A nanobody against the ATP synthase epsilon chain, one substitution at a time

Our target is the ATP synthase epsilon chain from Bacillota, possibly one domain of it: MENKIHLQITTAGGTVCDEMANYVAVPLTDGEAGILANHANMIGALNEGVVRYKIDDEMHFAAVSGGVMSVADNELIILARSAERAENIDLARAQASAARAKERIATKADNLDLKRAELSLHRALAREKAYTMLHKN
Our binder is a nanobody of 117 residues, and it starts out as: QVQLQESGGGLVQAGGSLRLSCAASGSVSYRSIMGWYRQAPGKQRELVAVIQGDITLYADSVKGRFTISRDNAKNTVYLQMDSLRPEDTAVYYCNAEADDDDYGDYWGQGTQVTVSS

Predicted structure:
């Protein structure tokens, strides 16, 4: 389709997203990247956050945590450690995960435990954010 | 916990080949994202190649010359580096992303690759 890029988001559990999108915003470790059709070749590490993608005049959202993205030959491939479409997110579960992570951080756990708690918090916040973005519209 | 041990680096003439190995211990599965990054002196660390299951991704600068592969029985990821160039000179780091609720990433100590002209 002219003016669209093929977006694939996959995890160990399988395909989360396989769509033709007009625009995709990807959270990378050094900032958000906006990807349109025929984008130059690129590879980057994902940040915890929300992939925003537009299909015809509708915005869609997926929470992602960990992994990499690659764009080449009008294909945008995201290999994520975890990913969920916003419509599949259980908000209460995400909120509970955030609360557990905040408690671990507040108890001043050792360095390794703190790193894991911070990553868990960022994953949970990304899920909350994706849910909120979907349900505001 | 995951520990990663790289090996296979060394000095090689331009146009030559090396094979890097990364042996993983601990809880790493076929579905874990594993890969190779490199860092040349004075430069930022850059992604070289990743593998998850059967899916492989490569940086443009190495596409067609480098091949990432995995031997799940040995819990080992390889980087076959062919047609080496002086600009491939760097410390190469193995990386693994943790699955499940054990969120984190793990890095090896790095192995030096030096390509002489």
């Amino acid at each position: 389709m002219e003016n669209k890029i093929h977006l694939q988001i996959t995890t160990a559990g399988g395909t989360v997203c396989d769509e033709m999108a007009n625009y995709v915003a990807v959270p990378l470790t050094d900032g958000e990247a906006g990807i349109l059709a025929n984008h130059a070749n690129m590879i980057g590490a994902l940040n915890e956050g929300v992939v925003r993608y537009k299909i015809d005049d509708e915005m869609h959202f997926a929470a992602v945590s960990g992994g990499v993205m690659s764009v080449a030959d009008n294909e945008l491939i995201i290999l994520a450690r975890s990913a969920e479409r916003a419509e599949n997110i259980d908000l209460a579960r995400a909120q509970a995960s955030a609360a557990r992570a905040k408690e671990r951080i507040a108890t001043k756990a050792d360095n390794l435990d703190l790193k894991r708690a911070e990553l868990s918090l960022h994953r949970a916040l990304a899920r909350e954010k994706a849910y909120t973005m979907l349900h505001k519209n | 916990q995951v520990q990663l041990q790289e090996s296979g680096g060394g000095l090689v003439q331009a146009g030559g080949s090396l094979r890097l190995s990364c042996a993983a211990s601990g809880s790493v599965s076929y579905r874990s994202i594993m890969g190779w990054y490199r860092q040349a002196p004075g430069k930022q660390r850059e992604l070289v190649a990743v593998i998850q299951g059967d899916i492989t991704l490569y940086a443009d600068s190495v596409k067609g010359r480098f091949t990432i592969s995995r031997d799940n029985a040995k819990n080992t990821v390889y980087l076959q580096m062919d047609s080496l160039r002086p600009e491939d000179t760097a410390v190469y780091y193995c990386n693994a992303e943790a699955d499940d609720d054990d969120y984190g990433d793990y890095w090896g100590q790095g192995t030096q690759v030096t390509v002489s002209s």

Residues are numbered sequentially along each chain, so these are not standard antibody numbers. The epsilon chain is part of the rotor of ATP synthase. The site combines a strand-rich face, including I43, V68, S70, I77 and L79, with a helical patch, including L112, R116, S120 and R123. R81 lies in a loop of the target.

In the starting model, the binder's I33 in CDR1 packs against the target's L79 and A80. In CDR2, V50 meets V68, I55 meets L79, and L57 covers S70, I77 and L79. Framework residue L47 adds contacts with I43 and V68, while D60 hydrogen-bonds to N41. CDR3 is rich in acids: E97 forms a salt bridge with R81, D102 with R116 and D105 with K115. Everything here, structures and effects on binding alike, is a sensible guess from computation, not a measurement.

The first mutant carries two substitutions, L57F in CDR2 and D99L in CDR3. Together they appear to impair binding to the target, as modelled. L57 sits on S70, I77 and L79, whereas D99 only grazes R81. The model cannot place either new side chain with confidence. Phenylalanine's larger ring may fit poorly where leucine sat, but this pair can't tell us which change matters. We keep L57 and D99.

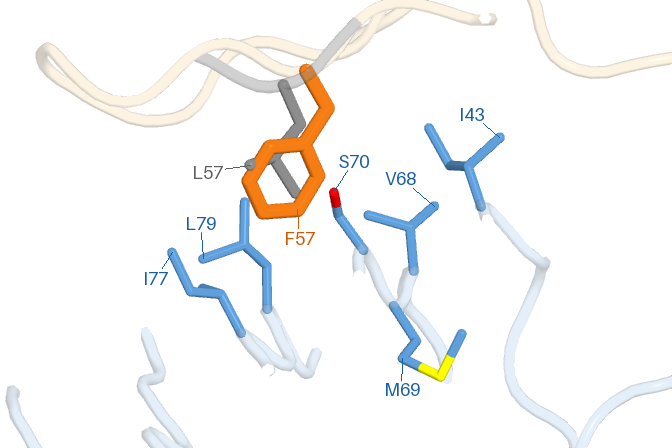
Close-up of L57F, with the old side chain gray, the new one orange, and target residues I43, V68, M69, S70, I77 and L79 blue. Throughout, dashed lines are the polar contacts of just the one model drawn; the discussion ignores those that don't recur across predictions.

Next is D101V, in CDR3. I'd call D101V neutral for binding the target, going by the prediction. D101 has only a slight contact with S120; V101 has equally slight ones with R81 and R116. Elsewhere, D102 gains a hydrogen bond to S120 but loses its salt bridge with R116, and hydrogen bonds from R31 and Y103 disappear. The contacts don't show why this balances out. D101 stays.

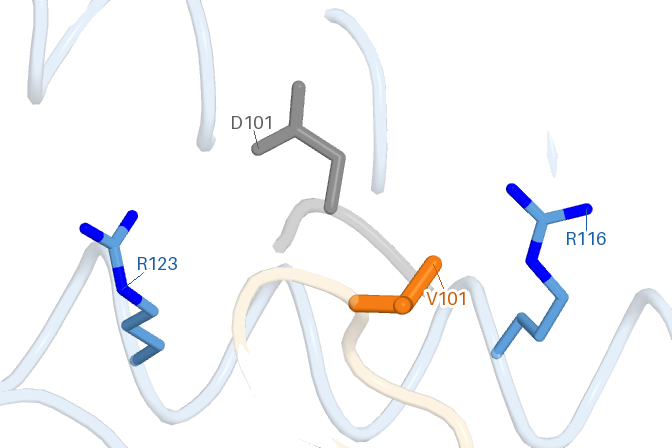
Close-up of D101V with target residues R116 and R123.

Now A98Y, also in CDR3. Following A98Y, the target is predicted to be bound as well as by the best design so far. Alanine touches R81 only lightly, and so does tyrosine. The extra size and aromatic ring seem to find little new to hold, so A98 remains.

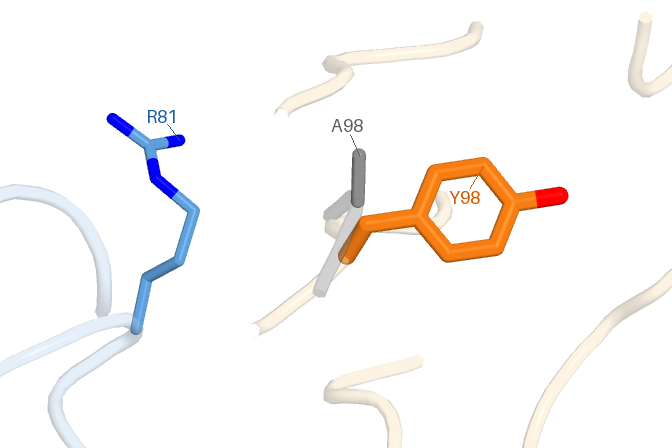
Close-up of A98Y with target residue R81.

The next mutant has L57F alone. L57F appears to impair binding to the target, again by prediction. Leucine's contacts with S70, I77 and L79 give way to a phenylalanine with no dependable position. Here D99 is unchanged, so the phenylalanine is enough by itself to lower the predicted ranking; its bulk is a likely reason. L57 is retained.

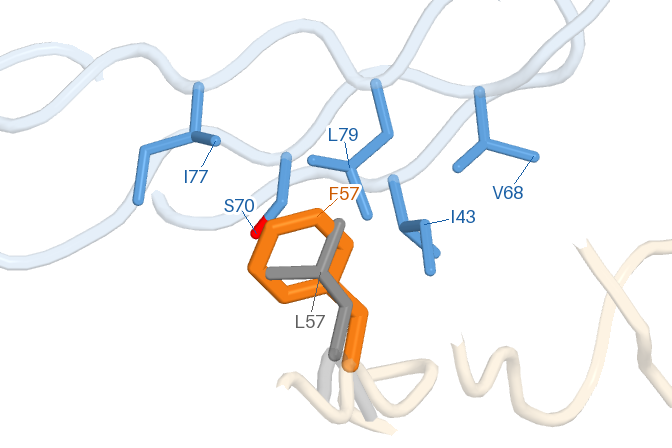
Close-up of L57F with target residues I43, V68, S70, I77 and L79.

We move to CDR1 with I33Y. I'd call I33Y a loser for binding the target, on the model's evidence. I33 packs on L79 and A80, a greasy contact, and the tyrosine replacing it has no reliable placement. A larger side chain with a polar hydroxyl probably suits this spot less well. I33 stays.

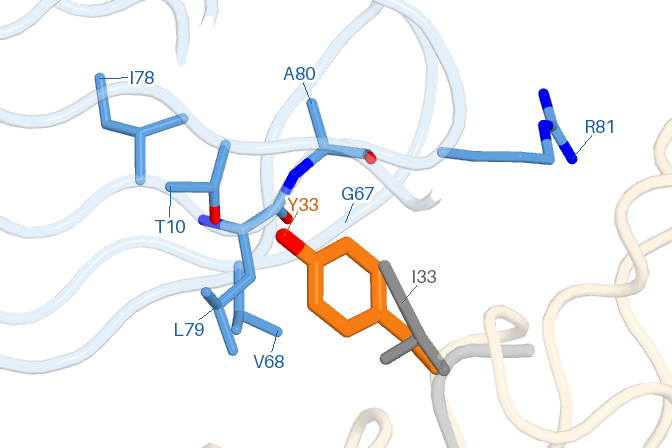
Close-up of I33Y laid onto the earlier design's pose, with target residues T10, G67, V68, I78, L79, A80 and R81.

Back at position 98, the substitution is A98D. Following A98D, the target is expected to be bound worse than by the best design so far. One might hope for a salt bridge with nearby R81, but the model gives the aspartate no settled position. Perhaps another negative charge is unwelcome in this already acidic loop. Alanine is kept.

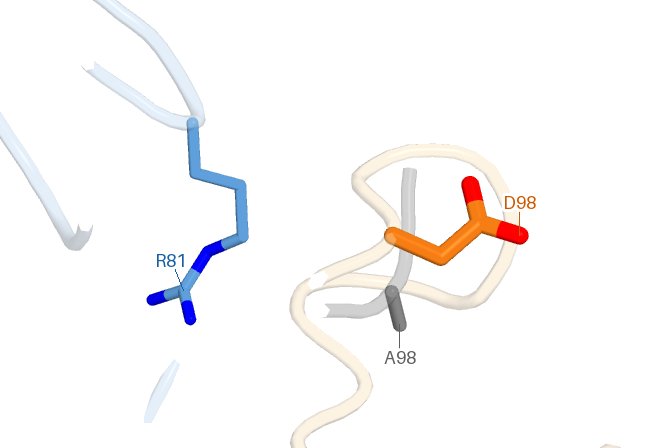
Close-up of A98D with target residue R81.

Two CDR2 substitutions come together next, Q52F and I55W. The pair appears to impair binding to the target, according to the model. Q52 lightly touches T10, T11, A12, L79 and A80, while I55 packs on L79. Neither aromatic replacement settles into a trustworthy pose. Too much bulk is a plausible cause, but the two effects can't be separated. Both original residues stay.

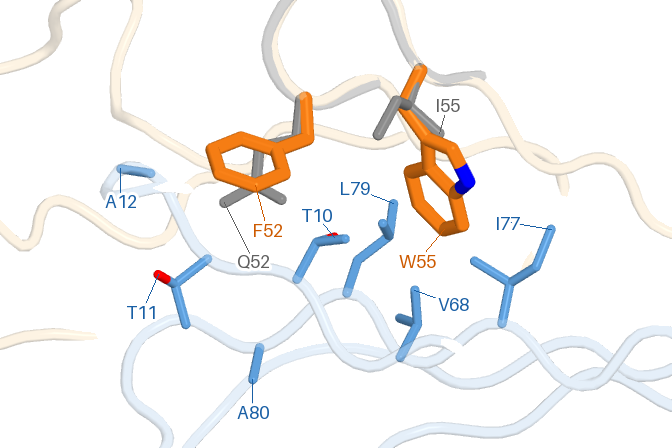
Close-up of Q52F and I55W laid onto the earlier design's pose, with target residues T10, T11, A12, V68, I77, L79 and A80.

The next mutant is V50Y, in CDR2. I'd call V50Y a loser for binding the target, as computed. Valine makes a small hydrophobic contact with V68; tyrosine's position is uncertain. The likely trouble is a large, partly polar side chain replacing a compact greasy one. V50 is kept.

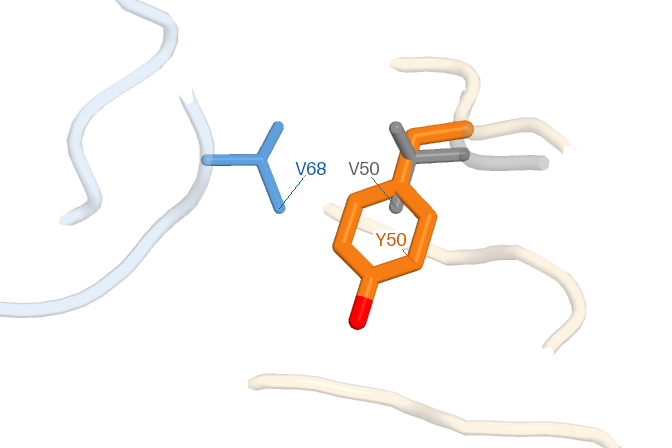
Close-up of V50Y with target residue V68.

Position 98 returns with A98P. Following A98P, the target is predicted to be bound better than by the best design so far. Where alanine only brushed R81, P98 makes a hydrogen bond to it through its backbone, and Y103 gains one of the same kind. Proline's stiffness may help hold the loop in place. P98 is carried forward.

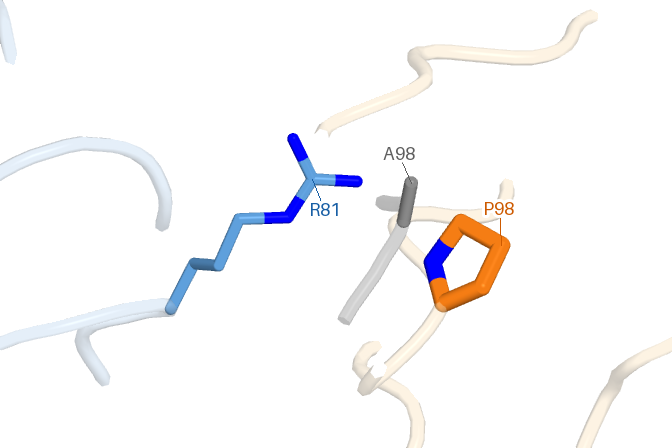
Close-up of A98P with target residue R81.

On that background come R31Y in CDR1 and L57Y in CDR2. Together they appear to impair binding to the target, in the model's view. R31 packs on A12, and L57 on S70, I77 and L79; neither tyrosine finds a dependable place. Tyrosine is bulkier and more polar than leucine, which may hurt at 57, but R31Y could contribute too. Neither is adopted.

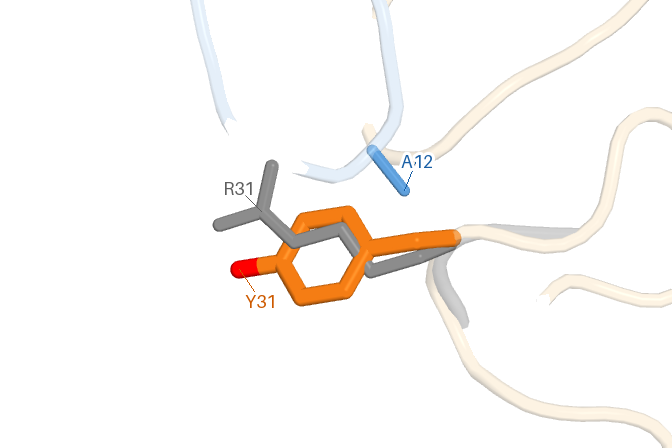
Close-up of R31Y laid onto the earlier design's pose, with target residue A12.

Now G104P, in CDR3. I'd call G104P a winner for binding the target, by prediction. G104 gives up a backbone hydrogen bond to R81, but P104 packs on L112, K115 and L119. D100 also gains a backbone hydrogen bond to R81 and a salt bridge with R116. Glycine has no side chain to cover this helical patch, and proline does, which may explain the gain. P104 joins P98 in the best design so far.

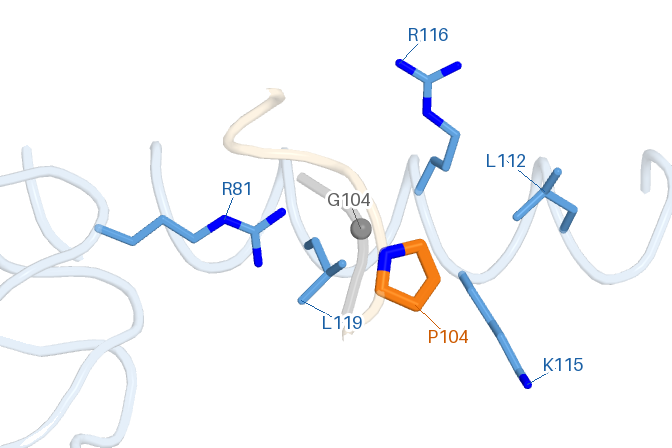
Close-up of G104P with target residues R81, L112, K115, R116 and L119.

Next, I33T. Following I33T, the target is expected to be bound far worse than by the best design so far. Isoleucine's packing on L79 is replaced by a threonine the model can't place securely. Threonine is smaller and more polar, so it probably offers this greasy surface less. I33 remains.

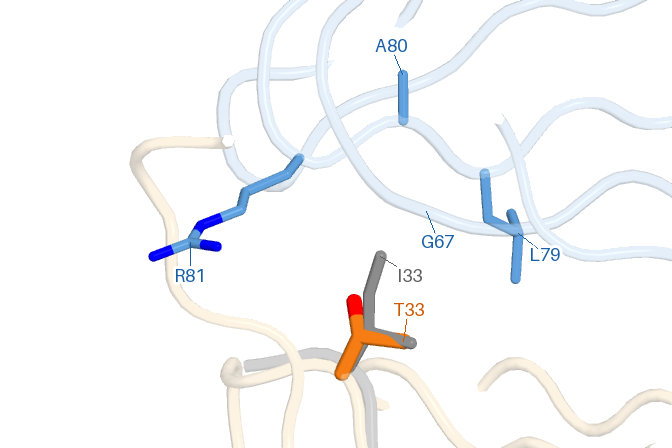
Close-up of I33T laid onto the earlier design's pose, with target residues G67, L79, A80 and R81.

Two CDR3 substitutions follow, P98S and Y103I. Together they appear to impair binding to the target severely, in the prediction. Both residues lose their backbone hydrogen bonds to R81, and Y103's packing on L112 and R116 fades to light touches. D100 loses its links to R81 and R116 as well. Losing the stiff proline may loosen the loop, but the pair leaves the blame shared. P98 and Y103 stay.

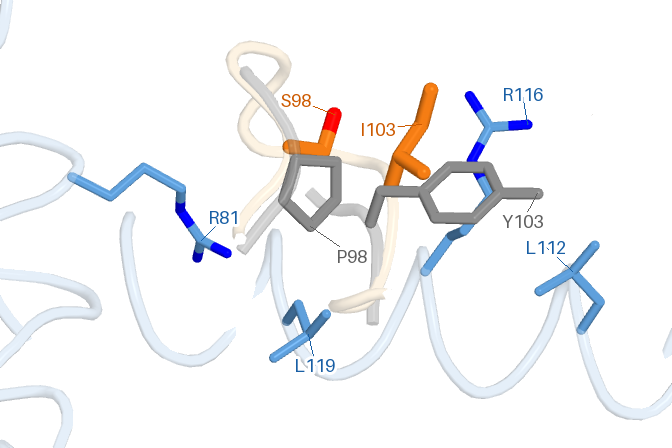
Close-up of P98S and Y103I with target residues R81, L112, R116 and L119.

The next mutant pairs V50M in CDR2 with D100N in CDR3. I'd call this pair a heavy loser for binding the target, as modelled. V50 packs on V68, while D100 bonds to R81 through its backbone and forms a salt bridge with R116. Neither replacement has a confident position. Asparagine lacks the charge for that salt bridge, a possible factor, but methionine's share is unknown. V50 and D100 are kept.

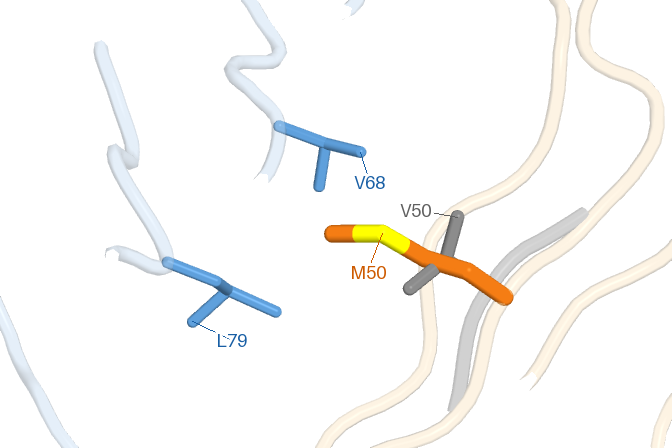
Close-up of V50M laid onto the earlier design's pose, with target residues V68 and L79.

Another pair is Q52M in CDR2 with D101V in CDR3. Following Q52M and D101V, the target is predicted to be bound better than by the best design so far. Q52's light touches become firm packing by M52 on T10, T11 and L79. V101 packs on R81 as well as R123, which D101 already reached. Less polar side chains may suit both places, though the gain can't be divided between them. Both go forward.

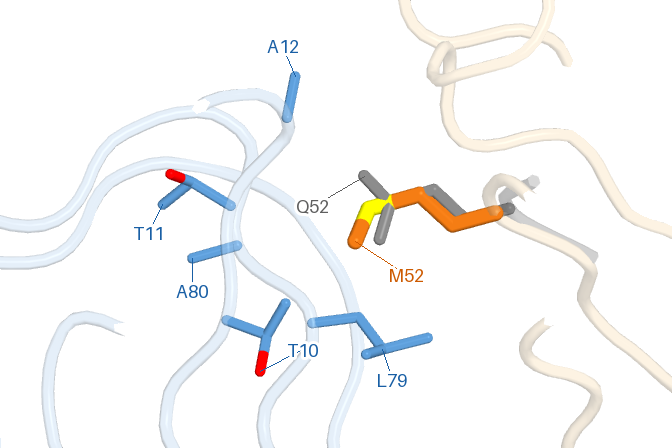
Close-up of Q52M with target residues T10, T11, A12, L79 and A80.

Then come D99K and Y103E, both in CDR3. The pair appears to have no effect on binding to the target, as predicted. Residue 99 has no lasting target contact either way. E103 keeps the backbone hydrogen bond to R81 and swaps packing on R116 for a salt bridge with it, but D100 loses its own salt bridge to that arginine. The acids may simply be trading places. D99 and Y103 stay.

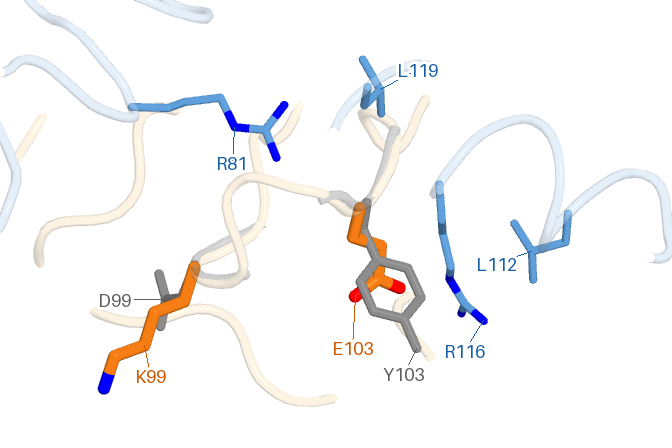
Close-up of D99K and Y103E with target residues R81, L112, R116 and L119.

Y103V comes next, on its own. I'd call Y103V neutral for binding the target, judging by the model. The backbone hydrogen bond to R81 survives, and although the packing on R116 goes, P104 now packs there. That may compensate for the smaller side chain. Y103 is retained.

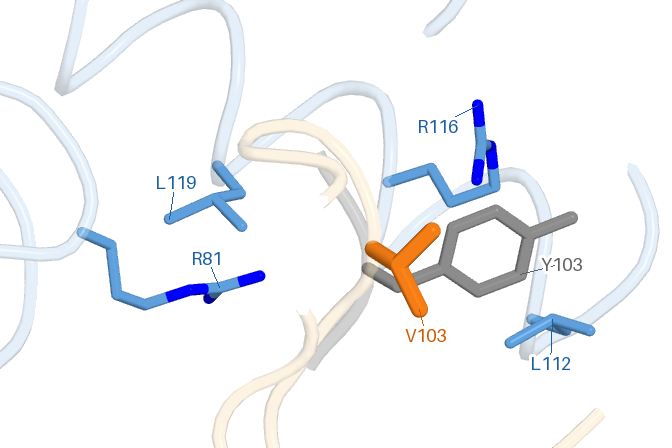
Close-up of Y103V with target residues R81, L112, R116 and L119.

The next mutant combines R31L in CDR1 with E97L in CDR3. Following R31L and E97L, the target is expected to be bound better than by the best design so far. L31 has no lasting contact, whereas R31 packed on A12. L97 gives up E97's salt bridge with R81 and hydrogen bond to the backbone of G67, but packs on both residues. Greasy contact may outweigh the lost charge pairing, though the contacts don't settle it, or say which leucine helps. Both are adopted.

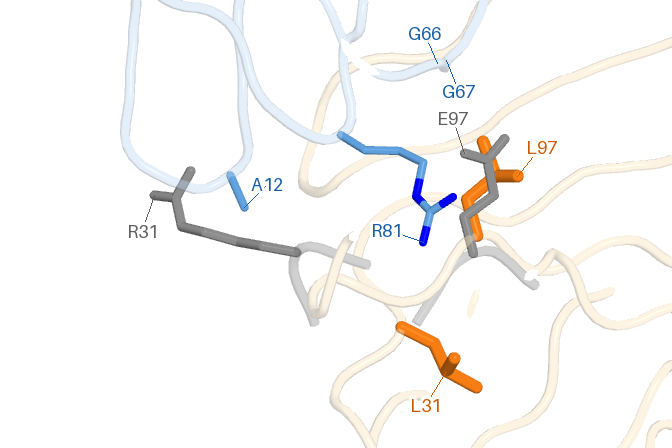
Close-up of R31L and E97L with target residues A12, G66, G67 and R81.

That last mutant is the overall best, predicted to bind far better than the starting design. It carries R31L, Q52M, E97L, A98P, D101V and G104P: QVQLQESGGGLVQAGGSLRLSCAASGSVSYLSIMGWYRQAPGKQRELVAVIMGDITLYADSVKGRFTISRDNAKNTVYLQMDSLRPEDTAVYYCNALPDDVDYPDYWGQGTQVTVSS

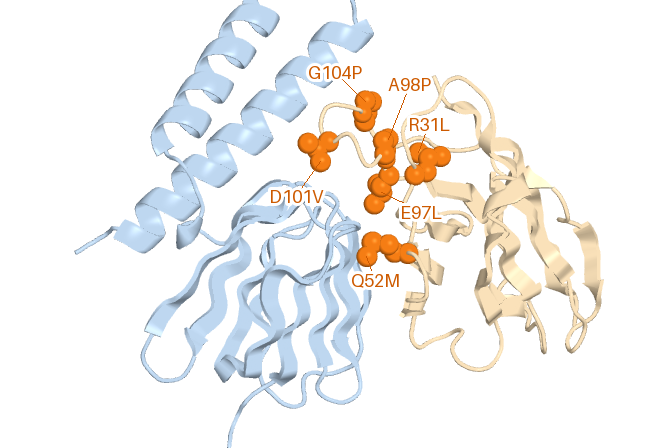
The whole final complex, with the target pale blue, the binder pale orange, and side chains that differ from the start as orange spheres.

So what does this target want from a binder? On its strand face, the predictions favor compact, greasy side chains. Keep isoleucine at 33 against L79, since tyrosine and threonine both fare worse. Keep leucine at 57 over S70, I77 and L79, and avoid phenylalanine there; tyrosine is suspect, though tested only alongside R31Y. Keep valine at 50 on V68 and avoid tyrosine; methionine was seen only in a poor pair. Methionine at 52 looks promising beside T10, T11 and L79, but it arrived with D101V, which was neutral alone in the starting design. I55 also packs on L79, and tryptophan there is doubtful, having failed only together with Q52F.

Around R81, the predictions favor a CDR3 that offers backbone hydrogen bonds, as residues 98, 100 and 103 do in the final model. Proline is the best choice seen at 98; tyrosine is neutral, aspartate is worse, and serine appeared only in a poor pair. Leucine at 97 is favored only as part of a pair. Toward the helices, proline at 104 suits L112 and L119. Position 103 tolerates valine, so its side chain seems less critical. Keeping D100 is the cautious choice, although its salt bridge with R116 is absent from the final model. Above all, don't assume that an acid near an arginine will help: A98D didn't, and the best design does without E97.